The starting design was an antibody Fv directed at a STAS domain-containing protein from Nocardioides.

Target sequence: MHEPSPLPTLLKISLVPDAPYLFLDLGGELDLSGVGEVPMHAYADRRDITTVLVDLGELTFCDATGLRTLLSFQHAQEELGRTVSVVRASPVVWRLMRICGLTERLEFTPQLDTAV

Starting design: VH: QVQLVQSGAEVKKPGSSVKVSCKASGGKIGRKKYSWVRQAPGQGLEWMGSINKSLGITNYAQKFQGRVTITADESTSTAYMELSSLRSEDTAVYYCAREKFLDWRHWGQGTLVTVSS VL: DIQMTQSPSSVSASVGDRVTITCRASQGIIAFLNWYQQKPGKAPKLLIYAANILASGVPSRFSGSGSGTDFTLTISSLQPEDFATYYCQQTYDHPTFGQGTKVEIK

Modelled complex:
């Protein structure tokens, strides 16, 4: 197969600021084809954002490259003085994170203030 | 505070369709996931499907695949559930619920749909 | 789909009793389990999410425990307003509910 086609990424991203939060939602597949879509320094000029909340509940596939990308995103946001928490994960993401020993490296906080 | 207000009760004939609406007060961004759950008289709760408005992703329970359509209108903050090819077994109270991560705290008041021959 | 099995189907109890309801998943769901209270004619009310986190405004006599496949809701001292039907719900995959446990006054 030699057909060079512009394949669409299977990753779906929603990134929405709602101070003091920045919400990142990912859906579909997070792998090498989608890693460039994750904006490492999103909203870097917003000083009113202190907490990044990551929802991975709609991911149907994630590999080691995808997980590494999430860790890089976490690091980039922490350099901006923000905390980063994963508040939901799909079964495939949970299994991969546990296999890789990474659940403690991504801060999990299932409890959120629902007033926002 | 978020409140979910559903459309009123309906009486339907077998073979027809029903479309129930669920309007979210508060006008917050449409990043939330909305689920539809039904409860037949004297029975338990049954998840039908969900829509994640932020990602444009819908999921349906296998039992309802092909008969249920869940949509959302961002401009009116309203989610919809349409169930087609109604049968008497579809008589139930239909609830919408907003899922904020793991927290399913917000439920609509319920909409009774009665399917009678 | 992940099947959720509650036991018992009903409990007859007096005010002040400790009531325990169990919920078993057909496969591991980590801690992605919610508990709901439902009274006749009303929508379900969230009591516990993530297996053991008390929802805001819920009395501390309610507690949840468990992980994996076996989960428990405990009411430490039953009050008159606690007579209702209780449901577990897994949120690990496409949500499914237990069949319910009715708590009745003795």
């Amino acid at each position: 197969m030699h057909e060079p086609s512009p394949l669409p990424t299977l990753l779906k991203i929603s990134l929405v600021p709602d101070a003091p939060y920045l919400f990142l939602d990912l859906g579909g597949e997070l792998d090498l084809s989608g890693v460039g879509e994750v904006p490492m320094h999103a909203y870097a000029d917003r000083r009113d954002i202190t907490t990044v909340l990551v929802d991975l509940g709609e991911l149907t596939f994630c590999d080691a490259t995808g997980l590494r990308t999430l860790l890089s995103f976490q690091h980039a946001q922490e350099e901006l003085g923000r905390t980063v928490s994963v508040v939901r994960a799909s079964p495939v993401v949970w299994r991969l994170m546990r296999i890789c020993g990474l659940t403690e490296r991504l801060e999990f906080t299932p409890q959120l203030d629902t007033a926002v | 505070q978020v409140q979910l207000v559903q459309s009123g009760a309906e009486v339907k004939k077998p073979g027809s369709s029903v479309k129930v609406s669920c309007k979210a007060s508060g006008g917050k961004i449409g990043r939330k996931k909305y689920s539809w759950v039904r409860q037949a008289p004297g029975q338990g709760l049954e998840w039908m499907g969900s829509i994640n408005k932020s990602l444009g992703i819908t999921n349906y329970a296998q039992k309802f695949q092909g008969r249920v359509t869940i949509t959302a209108d961002e401009s009116t903050s309203t989610a919809y559930m349409e169930l087609s090819s109604l049968r008497s077994e579809d008589t139930a109270v239909y609830y919408c619920a907003r899922e904020k991560f793991l927290d399913w705290r917000h439920w609509g008041q319920g909409t009774l749909v009665t399917v009678s021959s | 789909d992940i099947q959720m099995t509650q036991s018992p189907s009903s409990v007859s109890a007096s005010v002040g009793d400790r009531v325990t309801i169990t919920c078993r998943a057909s496969q591991g769901i980590i801690a992605f389990l919610n508990w709901y209270q439902q009274k006749p004619g009303k929508a379900p009310k969230l009591l516990i999410y993530a297996a053991n986190i008390l929802a805001s405004g819920v009395p501390s006599r309610f507690s949840g425990s468990g992980s994996g496949t076996d989960f428990t809701l405990t009411i430490s001292s039953l009050q008159p307003e606690d007579f209702a039907t209780y449901y577990c719900q897994q949120t690990y995959d496409h949500p499914t509910f237990g069949q319910g446990t009715k708590v009745e006054i003795k």

Numbering is sequential along each chain. Antibody residues are marked heavy or light, and all others belong to the target. All structures and binding outcomes were computational predictions, and none was measured.

Heavy CDR-H1 and CDR-H2 lay across the target's strands, with heavy Leu55 against Lys12, Ile13, Ser14, Asp25 and Glu58. In CDR-H3, heavy Phe101 met a hydrophobic patch formed by Phe23, Leu53, Val87 and Leu112. Salt bridges joined heavy Arg31 to Asp25, heavy Lys33 to Glu58 and heavy Glu99 to Arg88. The light chain touched the helical residues Pro91 and Trp94 and the C-terminal tail around Pro110. Each variant was built on, and compared with, the best design so far, called the incumbent.

## Variant 1: heavy K100L

Heavy Lys100, in CDR-H3, rested against Thr114. With K100L, predicted binding strength was far higher than for the starting design, and the variant became the incumbent. The leucine packed against Leu112 instead, while light Ile53 lost contact with Pro110. A nonpolar side chain probably suited this part of the tail better than a charge with no salt-bridge partner.

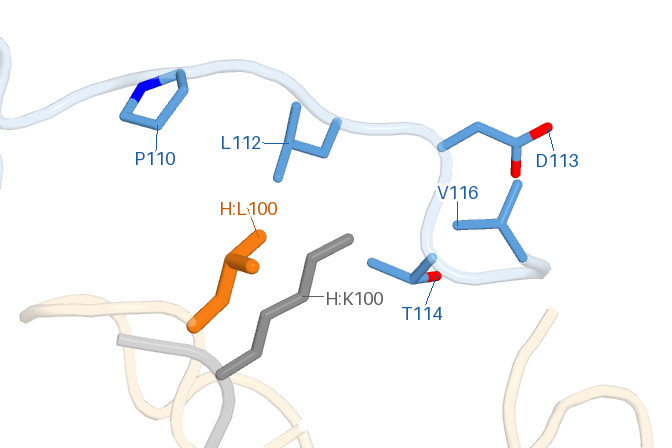
Heavy K100L near Leu112, Thr114 and Val116, with the old side chain in gray, the new one in orange and target residues in blue. In every panel, a dashed line is a polar contact in that particular model; the text goes by what most predictions agree on, which may be fewer bonds.

## Variant 2: light I30E/Y92F

Light Ile30 (CDR-L1) touched Trp94, and light Tyr92 (CDR-L3) touched Pro91 and Trp94. The computed result for the pair was a gain in binding, and both mutations were carried forward. Light Glu30 stayed against Trp94, hydrogen-bonded to it and formed a salt bridge with the target's Arg98. Light Phe92 kept the tyrosine's contacts without the hydroxyl. The new polar interactions offered a plausible explanation, although neither mutation was tested alone.

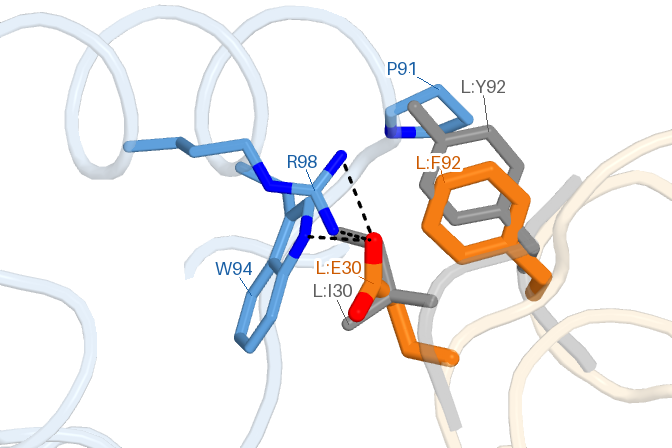
Light I30E/Y92F beside the target's Pro91, Trp94 and Arg98.

## Variant 3: heavy L55F with light F32M

Heavy Leu55 (CDR-H2) sat among Lys12, Ile13, Ser14, Asp25 and Glu58, while light Phe32 (CDR-L1) contacted Trp94 and Phe108. Following these mutations, the modelled complex was much less stable, and the incumbent stood. The variant could not be placed reliably on the target, so its contacts were unknown. A rigid ring may have fitted the leucine's site poorly, or methionine may have been a poor substitute among aromatic neighbours.

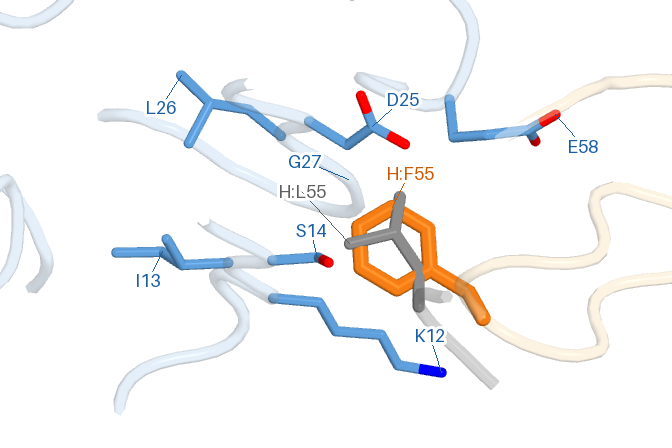
Heavy L55F with Lys12 to Ser14, Asp25 to Gly27 and Glu58.

## Variant 4: heavy L55H with light D93M

Heavy Leu55 was again replaced at its site on the strands, this time alongside light Asp93, which touched Pro91 from CDR-L3. The pair rendered the binder far less potent in the prediction and was discarded. Once more, no dependable binding geometry emerged. Histidine's polar ring may not have reproduced the leucine's packing, but its effect could not be separated from that of the methionine.

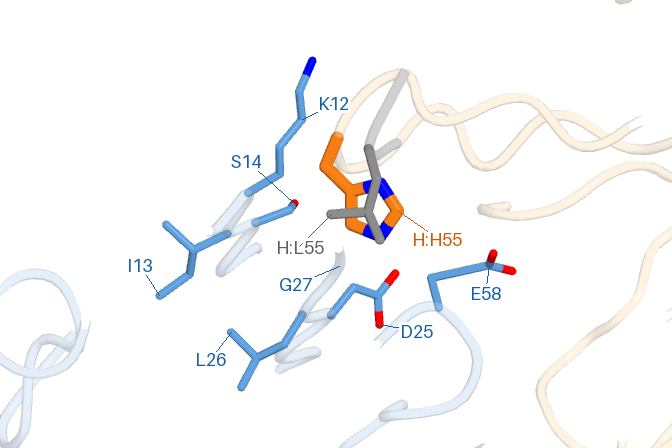
Heavy L55H and the target residues around it, including Lys12, Ser14, Asp25 and Glu58.

## Variant 5: heavy R31P with light I53H

Heavy Arg31 (CDR-H1) lay against Phe23 and formed salt bridges with Asp25 and Asp55. Light Ile53 (CDR-L2) touched Thr109. Together the mutations improved predicted affinity, giving a new incumbent. Heavy Pro31 gave up the salt bridges but kept Phe23, and light His53 kept Thr109. Nearby, heavy Lys28 gained packing and a salt bridge with Asp18, plus a backbone hydrogen bond to Ala115. Proline restricts the backbone and may have set CDR-H1 in a more useful shape, though the histidine could also have contributed.

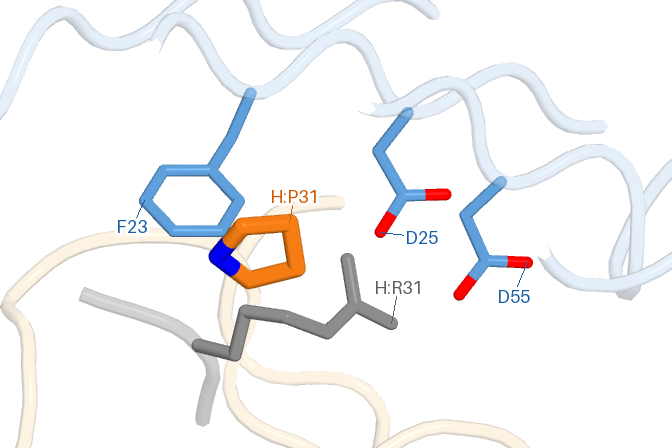
Heavy R31P next to Phe23, Asp25 and Asp55.

## Variant 6: heavy F101P

Heavy Phe101 covered Phe23, Leu53, Asp55 and Val87. F101P weakened predicted binding and was not kept. The proline reached only Phe23 and Val87, and heavy Lys28 lost its salt bridge to Asp18 and its contacts with Ala115 and Val116. Heavy Leu102 picked up Val87 and Pro110, but this apparently did not make up for the large aromatic ring.

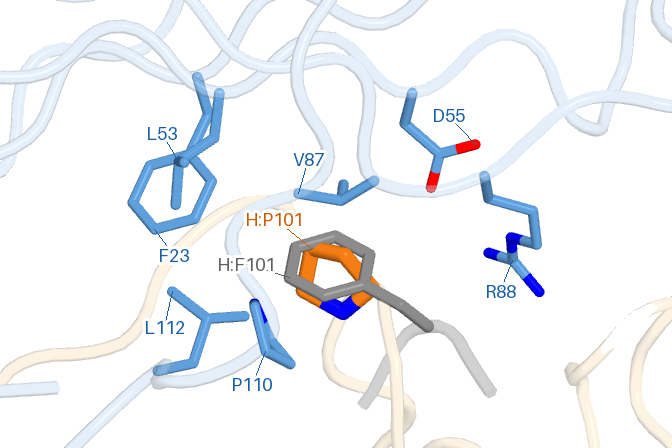
Heavy F101P at the patch containing Phe23, Leu53, Val87 and Leu112.

## Variant 7: heavy R98K/L100K

In CDR-H3, heavy Arg98 hydrogen-bonded to the backbone of the terminal Val116, and heavy Leu100 packed against Leu112 and Val116. Computed binding strength for the double mutant was lower than for the incumbent, which was retained. Heavy Lys98 made no consistent contact, and heavy Lys100 kept only Leu112. CDR-H1 also lost contacts with Asp18 and Val116. A looser hold on the tail was the likely cause, consistent with the earlier preference for leucine at heavy position 100.

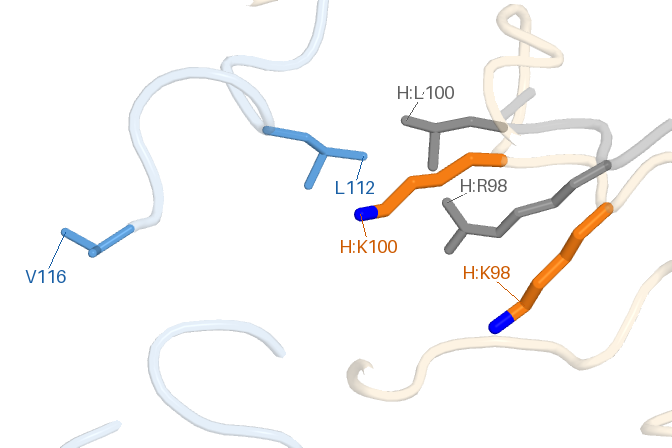
Heavy R98K/L100K beside Leu112 and Val116.

## Variant 8: heavy F101I with light F92L

Two aromatic residues became aliphatic: heavy Phe101, on Phe23, Leu53, Asp55 and Val87, and light Phe92, on Pro91. The predicted result was a large loss of binding, and neither mutation was adopted. Heavy Ile101 touched only Leu53, and light Leu92 moved to Trp94. Heavy Lys33 exchanged Glu58 for Asp25 and Asp55, while heavy Lys28 lost its bonds to Asp18 and Ala115. These shifts suggested that the smaller side chains did not hold the original arrangement.

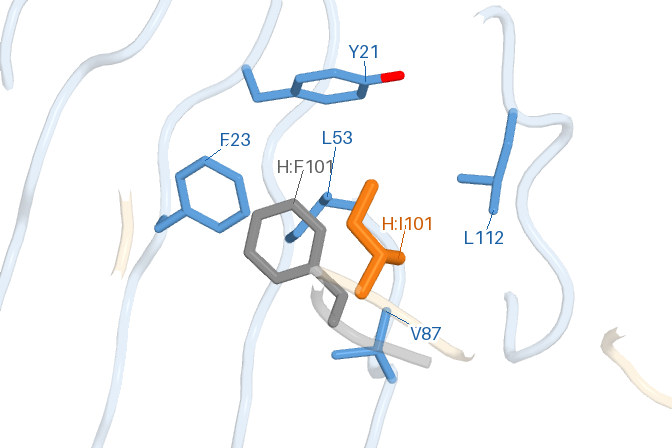
Heavy F101I near Phe23, Leu53 and Val87, with the old binder laid onto the new pose.

## Variant 9: light H53W/F92T

Light His53 contacted Thr109, and light Phe92 contacted Pro91. After both were replaced, the complex was predicted to be far less stable, leaving the incumbent in place. Light Trp53 lay against Pro110 and Gln111, and light Thr92 still touched Pro91. Heavy Arg105 gained a salt bridge with Asp113, but heavy Lys28 lost its hold on Ala115 and Val116. The bulky tryptophan may have shifted the tail, or threonine may have covered Pro91 less well.

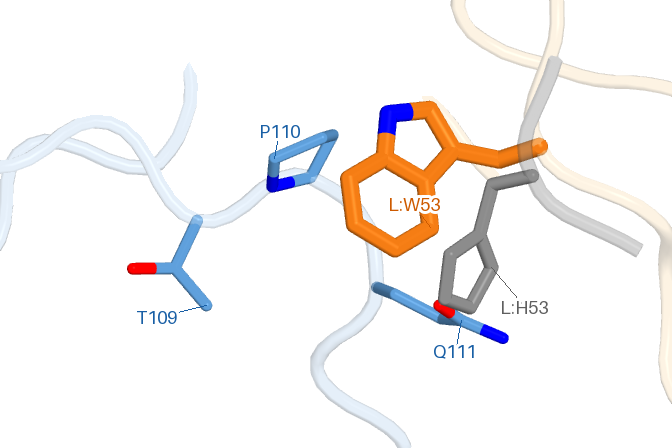
Light H53W alongside Thr109, Pro110 and Gln111.

## Variant 10: heavy G27Y/S54I

Heavy Gly27 (CDR-H1) made a backbone hydrogen bond with Ala115, and heavy Ser54 (CDR-H2) only grazed Ser14 and Asp25. The mutations left the binder about equally potent in the model and were not carried forward. Heavy Ile54 packed against Ser14 and Asp25, and heavy Lys32 gained a salt bridge with Asp25. However, heavy Tyr27 merely brushed Thr114 and Ala115, and other CDR-H1 contacts with Asp18, Phe23 and Val116 were lost. Gains and losses may have cancelled.

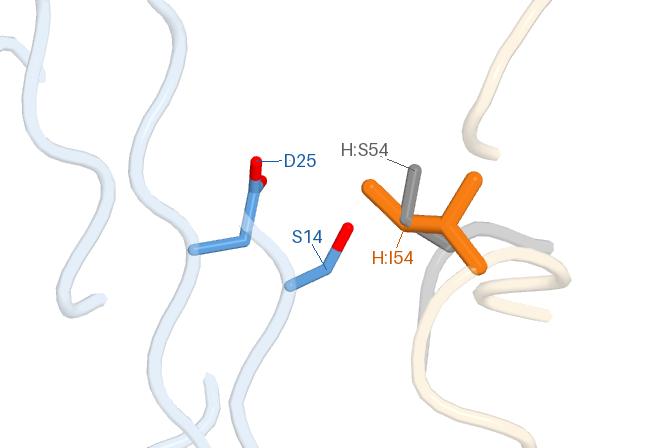
Heavy S54I next to Ser14 and Asp25.

## Variant 11: heavy G30A with light F92S

Heavy Gly30 (CDR-H1) made marginal contact with Phe23, and light Phe92 rested on Pro91. The pair sharply reduced predicted affinity and was dropped. Heavy Ala30 had no persistent contact, light Ser92 scarcely reached Ala89 and Pro91, and heavy Lys28 and Ile29 lost their interactions with Asp18. Serine probably left Pro91 poorly covered, and alanine may have disfavored a loop shape that glycine allowed.

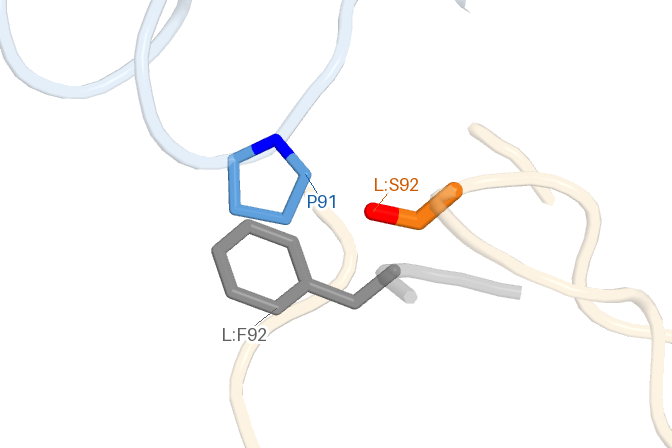
Light F92S beside Pro91.

## Variant 12: heavy L55W

Heavy Leu55 packed against Lys12, Ile13, Ser14, Asp25, Leu26 and Glu58. On its own, L55W greatly weakened computed binding, so the leucine stayed. Tryptophan kept all these neighbours and added the target's Gly27, and heavy Ser54 gained a hydrogen bond to Asp25. Elsewhere, the bonds from heavy Lys28 to Asp18, heavy Asn59 to Glu58 and heavy Arg98 to Val116 disappeared. The large ring probably fitted only at the expense of the wider interface.

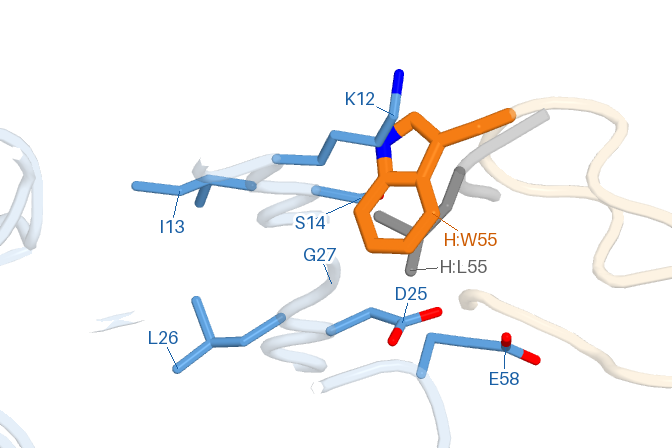
Heavy L55W among Lys12 to Ser14, Asp25 to Gly27 and Glu58.

## Variant 13: heavy N52R

Heavy Asn52, in CDR-H2, lay against Glu58. Predicted binding strength for N52R fell below that of the incumbent, and the mutation was set aside. The arginine formed salt bridges with Asp25, Asp55 and Glu58, but heavy Lys28 lost its bridge to Asp18 and heavy Leu55 lost Leu26. Exposed charge pairs can yield little once water has been displaced, and here they may not have repaid the disturbance.

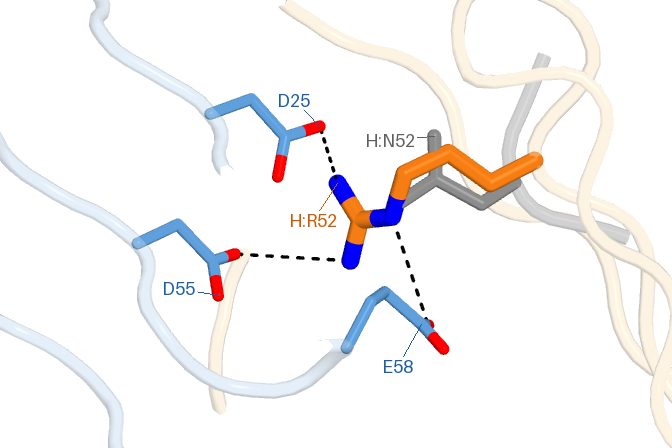
Heavy N52R with Asp25, Asp55 and Glu58.

## Variant 14: light Y49D/H53Y

Light Tyr49, a framework residue, and light His53 both touched Thr109. The pair was computed as a loss in binding, and the incumbent was unchanged. Light Tyr53 kept Thr109, but light Asp49 made no lasting contact, and the backbone bond between heavy Lys28 and Ala115 was lost. Replacing a broad ring with a short, charged side chain may have left the tail less supported, although Y49D was not tested separately.

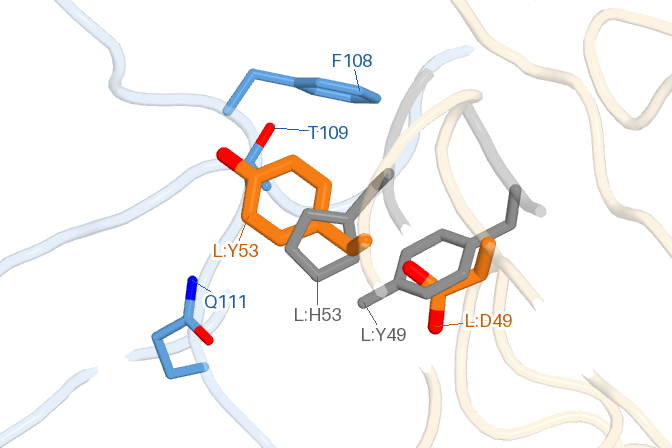
Light Y49D/H53Y near Phe108, Thr109 and Gln111.

## Variant 15: heavy L55N

Heavy Leu55, lying against Lys12 to Ser14, Asp25, Leu26 and Glu58, was changed to the similarly sized but polar asparagine. The complex was predicted to be much less stable, and the variant was rejected. It had no reliable placement on the target. Together with the phenylalanine, histidine and tryptophan variants, this suggested that the site depended on both leucine's shape and its nonpolar character.

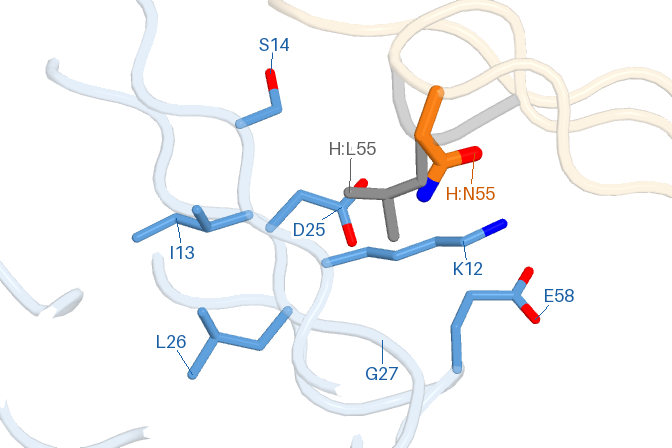
Heavy L55N near Lys12, Ser14, Asp25 and Glu58, with the variant laid onto the earlier design's pose.

## Final design and target preferences

The best design was variant 5, carrying heavy R31P/K100L and light I30E/I53H/Y92F. Its interface was modelled with confidence, and its predicted binding was far stronger than that of the starting design.

Final design: VH: QVQLVQSGAEVKKPGSSVKVSCKASGGKIGPKKYSWVRQAPGQGLEWMGSINKSLGITNYAQKFQGRVTITADESTSTAYMELSSLRSEDTAVYYCARELFLDWRHWGQGTLVTVSS VL: DIQMTQSPSSVSASVGDRVTITCRASQGIEAFLNWYQQKPGKAPKLLIYAANHLASGVPSRFSGSGSGTDFTLTISSLQPEDFATYYCQQTFDHPTFGQGTKVEIK

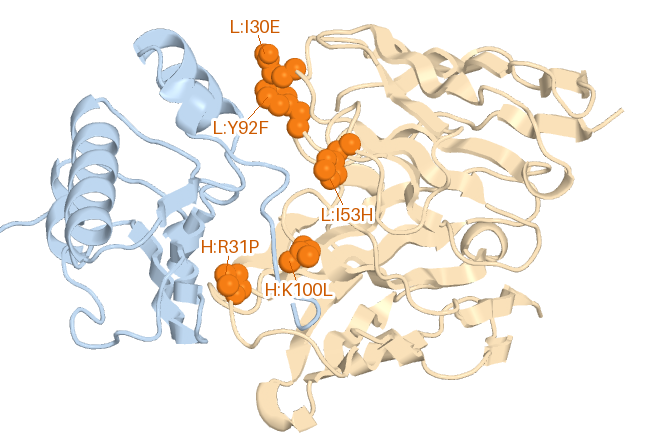
The final complex, with the target in pale blue, the binder in pale orange and side chains that differ from the start as orange spheres.

The predictions favored three nonpolar heavy-chain anchors, each supported by a single mutation: Leu55 on the strands, Phe101 on the target's Phe23, Leu53 and Val87, and Leu100 on its Leu112 and Val116. Around them, heavy Lys28 engaged Asp18 and Ala115, heavy Arg98 held the target's C-terminus, and heavy Lys33 and Glu99 paired with Glu58 and Arg88. Many variants with weaker predicted binding lost some of the heavy Lys28 contacts.

Evidence from paired mutations was less direct. It favored proline at heavy position 31, phenylalanine at light position 92 against Pro91, and light Tyr49 and His53 against Thr109. Light Glu30 packed on Trp94, although its salt bridge with the target's Arg98 was absent from the final model.

The predictions disfavored bulky or polar replacements for heavy Leu55, smaller side chains at heavy position 101 or light position 92, lysine at heavy position 100, and arginine at heavy position 52. Overall, they favored well-fitted nonpolar packing and an undisturbed CDR-H1 over additional salt bridges to the target's acidic cluster.